# A nanobody interface with a DUF905 domain-containing protein

Target, a DUF905 domain-containing protein from Gammaproteobacteria: MNEARAVLPDDTFTREQAEAVAAQYTNVVTEEGQGAHFRLVLLHEGFMTWWAWNFEQGSRGEINHAIKRYGIRKSQ

Starting nanobody: QVQLVESGGGSVQPGESLRLSCQASGRAISLLLVAWYRQAPGKQRELVARILLDGSTRYGDSAWGRFTISRDNTRNTVYLQMTSLNVEDTAVYYCNGNNAEWDRETKKSSYWGRGTQVTVSS

Backbone model:
Amino acid sequence: MNEARAVLPDDTFTREQAEAVAAQYTNVVTEEGQGAHFRLVLLHEGFMTWWAWNFEQGSRGEINHAIKRYGIRKSQ
Amino acid sequence: QVQLVESGGGSVQPGESLRLSCQASGRAISLLLVAWYRQAPGKQRELVARILLDGSTRYGDSAWGRFTISRDNTRNTVYLQMTSLNVEDTAVYYCNGNNAEWDRETKKSSYWGRGTQVTVSS
């Protein structure tokens, strides 16, 4: 049975969407930027490997794929 | 305090070239993941190019094939070499620096410069 997981949309995204993705993994975090800007960040042993700002459009497949492959799911 | 200062912007005609510089202070550029973003009036800020710690680069769709990002650790500077400029490249260009090691306590790893204006018009 495949579990449904929250992923970022292909377009811009909201804080709620980013937080829903980050909540699933120990190595995915949200970070506030300037003004209304914020991002989702993928970490490897504490180092940034990938990020997506809320205002960026397109290419969400890369970060969603990276999170699916390298995300460390939180234990319940 | 980490600061990023962009320079090299200006007014040019279509087809000309410019080189933008992003000079870091307060931290070695070799410890930062650096990206160039741009924002035209009325538009969202968009990725132009980025360079990671291992030297790998990625480019936004609008920059691909025309722009080159590079890093000079001895000058603590990242460059954006822009060629074949056209009117759609008119924007404020921002340098974005990111600590490679994410600080869980502060939850802040990103720094932005104030931007440098590039204007392409005939």

The site lay mainly on the target's strands, where Trp50, Trp51 and Trp53 offered an aromatic surface alongside charged Glu31 and Arg39 and nonpolar Val29, Leu43 and Met48. The binder met the tryptophans largely through CDR2 and its framework, while CDR3 reached across the other residues. Numbering is sequential along each chain and follows no antibody scheme. All structures and binding effects described here were computed, and none was measured.

## CDR2 and the target's tryptophans

Histidine in place of the binder's Arg58 strengthened the modelled interaction, and this mutant became the best design so far. Both side chains lay against target Trp50, but arginine's salt bridge to Glu62 was lost. Binder Ala35 and Leu52 gained contact with target Trp51 and Trp50, respectively, so closer packing may have outweighed that loss.

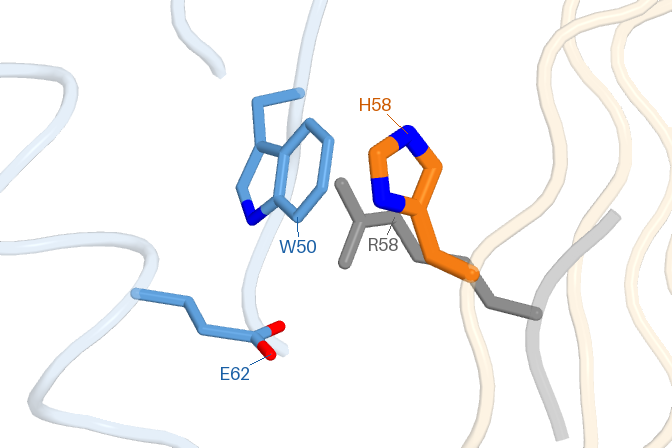
Histidine (orange) in place of Arg58 (gray), with target Trp50 and Glu62 (blue). Dashes in these pictures mark polar contacts in a single prediction; the text follows the consensus of the predictions, so the two can differ.

Glycine in place of Arg50, together with arginine in place of Asn96 in CDR3, left the modelled interaction far weaker. Arg50 had rested on target Trp50 and Trp51 and hydrogen-bonded to the Trp51 backbone, while Asn96 had only grazed Trp51 and Trp53. The mutant could not be placed reliably, and the two mutations' effects could not be separated.

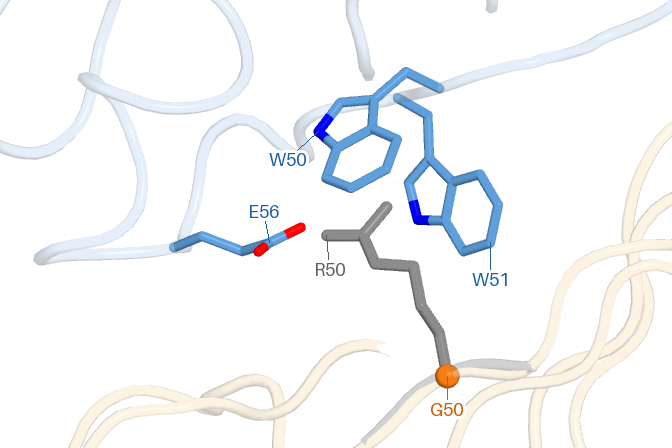
Glycine in place of Arg50, overlaid on the earlier pose, with target Trp50, Trp51 and Glu56.

## CDR3 around target Glu31 and Met48

With proline in place of Ser109, the modelled interaction weakened. Serine had hydrogen-bonded to target Glu31 and Arg39, whereas proline only brushed Glu31. A rigid, nonpolar ring probably suited this charged patch poorly.

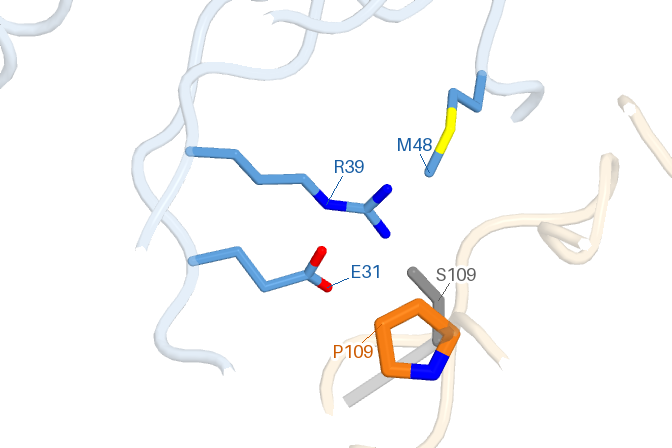
Proline in place of Ser109, with target Glu31, Arg39 and Met48.

Methionine in place of Ser110 weakened the modelled interaction. It kept serine's contact with target Trp53 and also reached Glu31, Gly33 and Arg39. Extra contact need not help: a long nonpolar side chain may have crowded the charged residues.

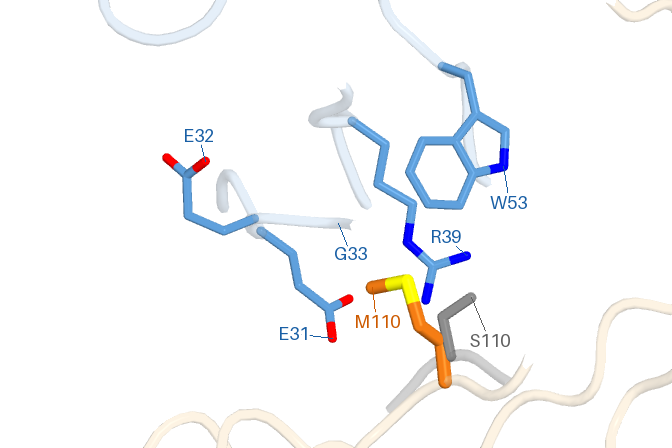
Methionine in place of Ser110, with target Glu31, Gly33, Arg39 and Trp53.

Leucine in place of Asn99 left the modelled interaction essentially unchanged and was not kept. Both residues merely skimmed target Met48, which probably made polarity here unimportant to the interface.

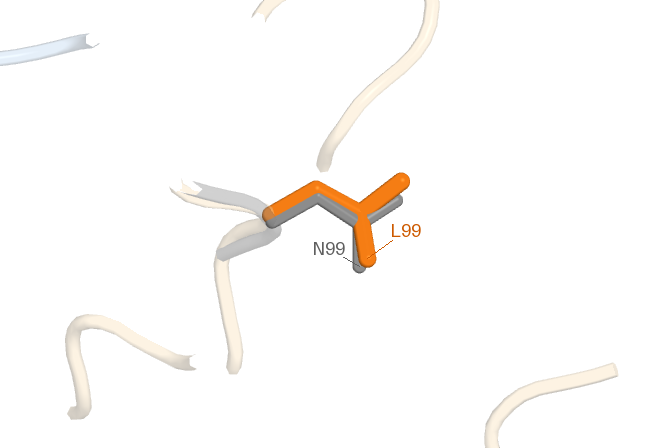
Leucine in place of Asn99, with no target residue near enough to draw.

The modelled interaction grew stronger with tyrosine in place of Trp102, which was carried forward with His58. Tyrosine preserved the packing against target Val29, Glu31 and Leu43, the hydrogen bond to Glu31 and the backbone pairing with Gly46, and added contact with Val41 and Met48. Binder Arg104 also gained contact with target Leu43 and a hydrogen bond to the Thr26 backbone. The smaller ring may have let the loop settle more closely.

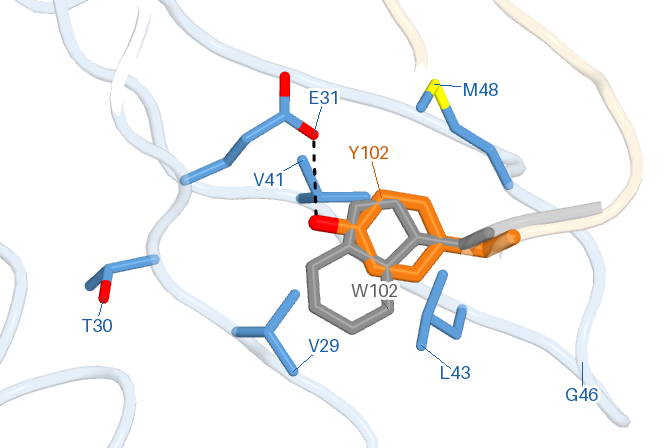
Tyrosine in place of Trp102, with target Val29, Glu31, Val41, Leu43, Gly46 and Met48.

## CDR2 and CDR3 across the strands

Glutamine in place of Arg50 made the modelled interaction far weaker. Arginine's packing on target Trp50 and Trp51 and its bond to the Trp51 backbone gave way to a glancing touch on Trp51. Binder Ala35, Tyr37 and Leu52 also lost packing, which a new hydrogen bond from binder Arg45 to target Gln34 apparently could not offset.

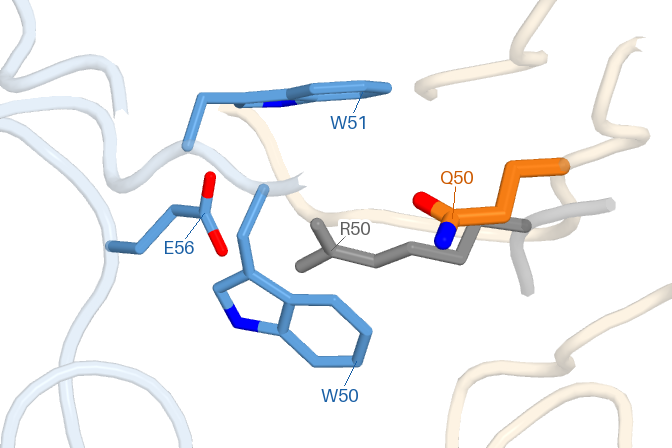
Glutamine in place of Arg50, with target Trp50, Trp51 and Glu56.

Isoleucine in place of Ser109 greatly weakened the modelled interaction. No dependable pose emerged to show what replaced serine's bonds to target Glu31 and Arg39. A branched hydrocarbon was plausibly a poor neighbor for those charges.

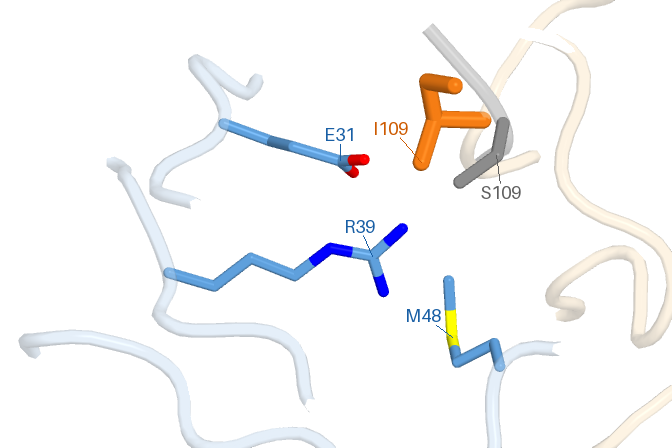
Isoleucine in place of Ser109, with target Glu31, Arg39 and Met48.

The mutant with leucine in place of Ala100 had a weaker modelled interaction. Its backbone still paired with that of target Met48, and the larger side chain now met Phe47. These contacts did not explain the decline.

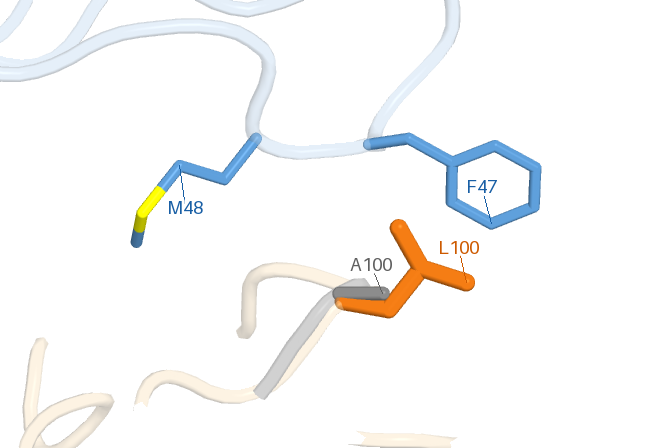
Leucine in place of Ala100, with target Phe47 and Met48.

Arginine in place of Leu52 weakened the modelled interaction. Leucine had sat against target Trp50, which arginine scarcely reached. Binder His58 also exchanged its Trp50 contact for a hydrogen bond to target Glu62. Although binder Asn98 gained contact with target Trp51, uncovering Trp50 probably cost more.

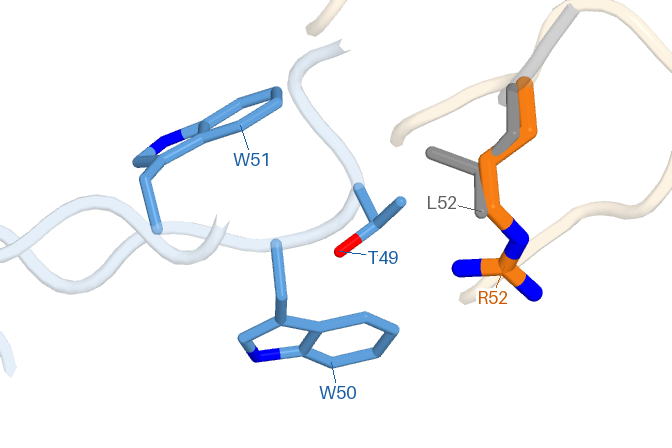
Arginine in place of Leu52, with target Thr49, Trp50 and Trp51.

Restoring tryptophan in place of Tyr102, with serine in place of Arg104, gave a weaker modelled interaction. Position 102 lost its contact with target Val41 and its hydrogen bond to Glu31, and serine kept neither of arginine's contacts, with Thr26 and Leu43. This agreed with the earlier preference for tyrosine, though serine's share remained unknown.

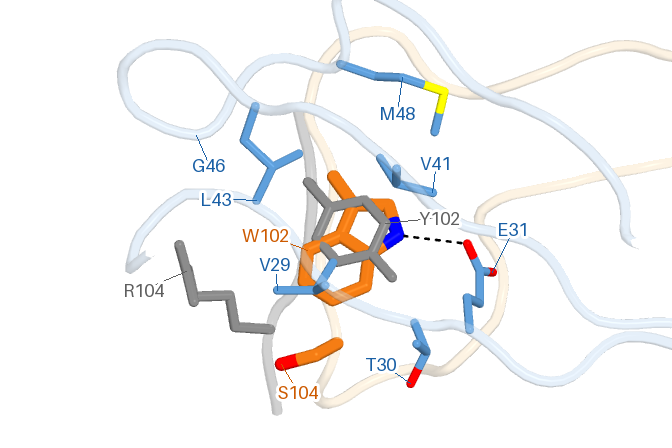
Tryptophan in place of Tyr102 and serine in place of Arg104, with target Val29, Glu31, Val41 and Leu43.

## Binder position 50 and target Trp51

The modelled interaction became weaker with isoleucine in place of Arg50. Isoleucine still lay against target Trp51 but lost the Trp50 contact and could not bond to the backbone. Binder Ala35 lost its packing on that same Trp51, and binder Tyr37 its hydrogen bond to it, suggesting that nonpolar bulk replaced only part of arginine's role.

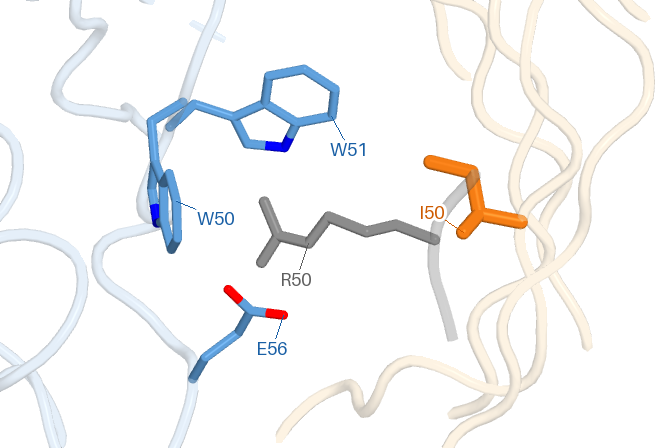
Isoleucine in place of Arg50, with target Trp50, Trp51 and Glu56.

Tyrosine in place of Arg50 weakened the modelled interaction sharply. Aromatic rings can stack on tryptophan, but this one found no stable contact with the target. Binder Ala35 and Leu52 also lost their tryptophan packing, and Tyr37 its hydrogen bond to target Trp51. The rigid ring may not have fitted where flexible arginine had.

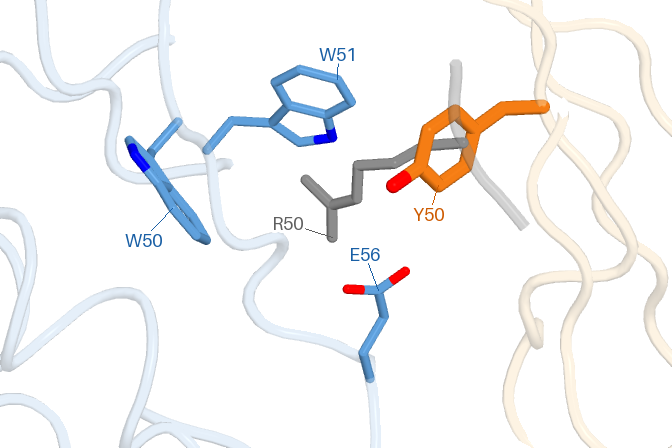
Tyrosine in place of Arg50, with target Trp50, Trp51 and Glu56.

With asparagine in place of Arg50, the modelled interaction was weaker. The short amide only grazed target Trp50 and Trp51, without the backbone bond, and binder Ala35 lost its packing. Arginine's combination of reach and hydrogen bonding seemed to matter, so it stayed in the best design so far.

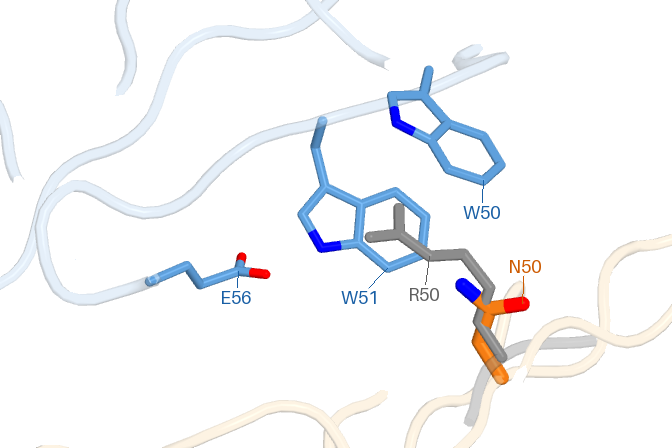
Asparagine in place of Arg50, with target Trp50, Trp51 and Glu56.

## Target Arg39 and the surrounding surface

Tyrosines in place of both His58 and Asn96 produced a far weaker modelled interaction. Position 58 still met target Trp50, while position 96 went from marginal contact to packing on Trp51 and Trp53 and bonding to Arg39. However, binder Tyr37, Tyr102 and Arg104 lost contacts with target Trp53, Val29 and Thr26, respectively. Added bulk may have shifted the binder, but neither mutation was tested alone.

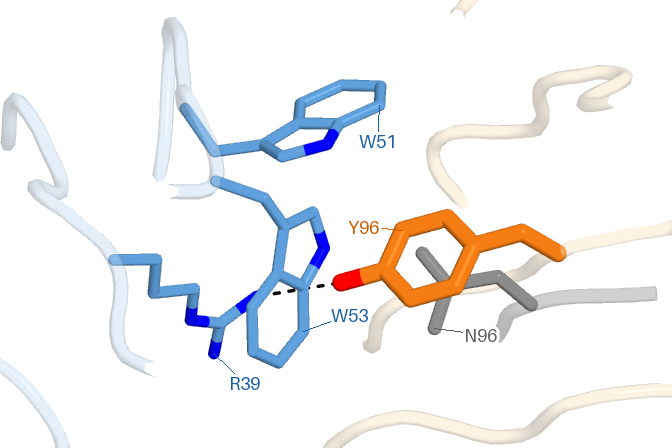
Tyrosine in place of Asn96, with target Arg39, Trp51 and Trp53.

Leucine in place of Asn98 made the modelled interaction much weaker. Asparagine had hydrogen-bonded to target Arg39 while resting against Met48. Leucine is similar in size but cannot form that bond, a possible cause that remained uncertain because the mutant had no reliable pose.

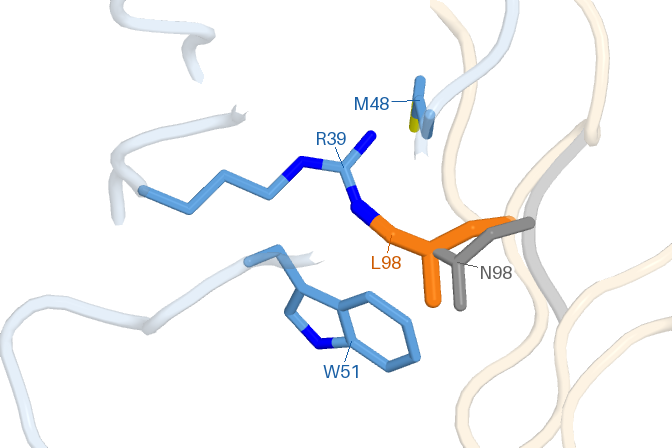
Leucine in place of Asn98, with target Arg39, Met48 and Trp51.

Asparagine in place of Ser109 made the modelled interaction stronger and joined His58 and Tyr102 in the best design so far. Serine's hydrogen bonds to target Glu31 and Arg39 gave way to light touches on those residues and Met48. Binder Asn98 gained packing on target Trp51, while binder Arg104 lost it on Leu43. The contacts did not clearly explain the gain, but serine's bonds were evidently dispensable.

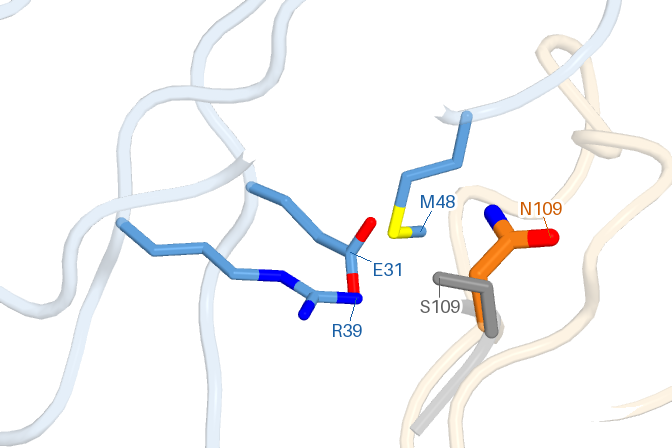
Asparagine in place of Ser109, with target Glu31, Arg39 and Met48.

Phenylalanine in place of Arg104, with alanine in place of Ser110, strengthened the modelled interaction, and both were kept. Phenylalanine traded arginine's bond to the target Thr26 backbone for packing on Leu43 and Gly46, a plausible setting for a nonpolar ring. Alanine retained serine's contact with target Trp53, and binder Asn109 now hydrogen-bonded to target Glu31 through both backbone and side chain. Neither mutation could be credited alone.

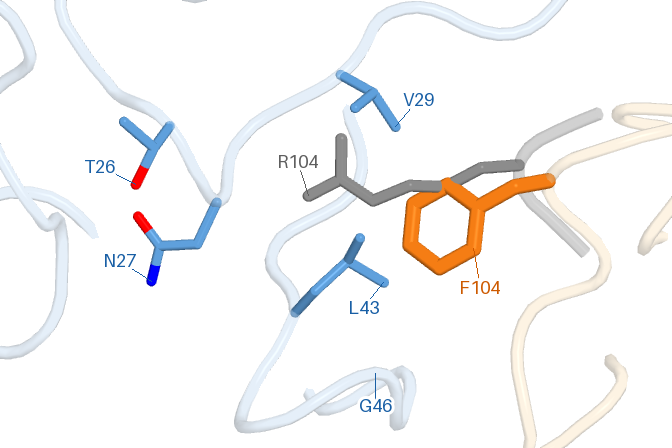
Phenylalanine in place of Arg104, with target Thr26, Val29, Leu43 and Gly46.

## The whole interface

The best design overall carried His58, Tyr102, Phe104, Asn109 and Ala110, and its modelled interaction was far stronger than that of the starting nanobody, with a confidently predicted interface.

Final nanobody: QVQLVESGGGSVQPGESLRLSCQASGRAISLLLVAWYRQAPGKQRELVARILLDGSTHYGDSAWGRFTISRDNTRNTVYLQMTSLNVEDTAVYYCNGNNAEYDFETKKNAYWGRGTQVTVSS

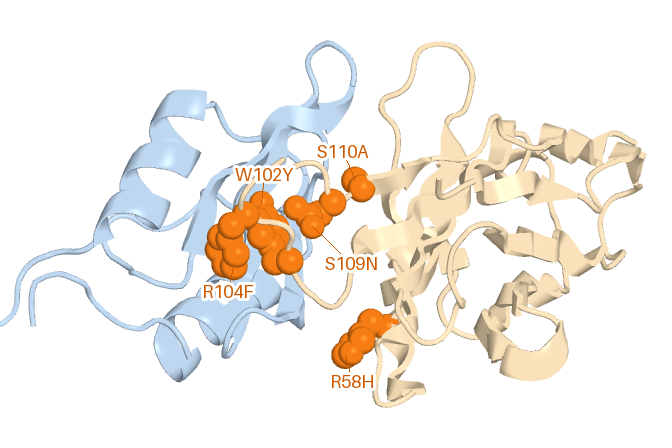
The final complex, with the target pale blue, the binder pale orange and side chains differing from the start as orange spheres.

The predictions favored keeping the target's tryptophans covered. In CDR2 this meant arginine at 50, where every replacement did worse, with leucine at 52 and histidine at 58 against target Trp50. Binder Leu33, Ala35, Tyr37, Arg45 and Trp112 completed the contact with target Trp51, Trp53 and Phe55, though none was varied.

In CDR3, the predictions favored asparagine at 98 for target Arg39, a small residue at 100 where the backbone paired with Met48, and tyrosine at 102 to combine nonpolar packing with a bond to Glu31. Position 109 did best with a compact polar residue, particularly asparagine. Phenylalanine at 104 and alanine at 110 were supported only as a pair.

The changes to avoid, on these predictions, were replacing Arg50, putting arginine at 52, making 98 or 109 nonpolar, and adding bulk at 100 or 110. Large residues at 96 were also suspect, although they appeared only in double mutants.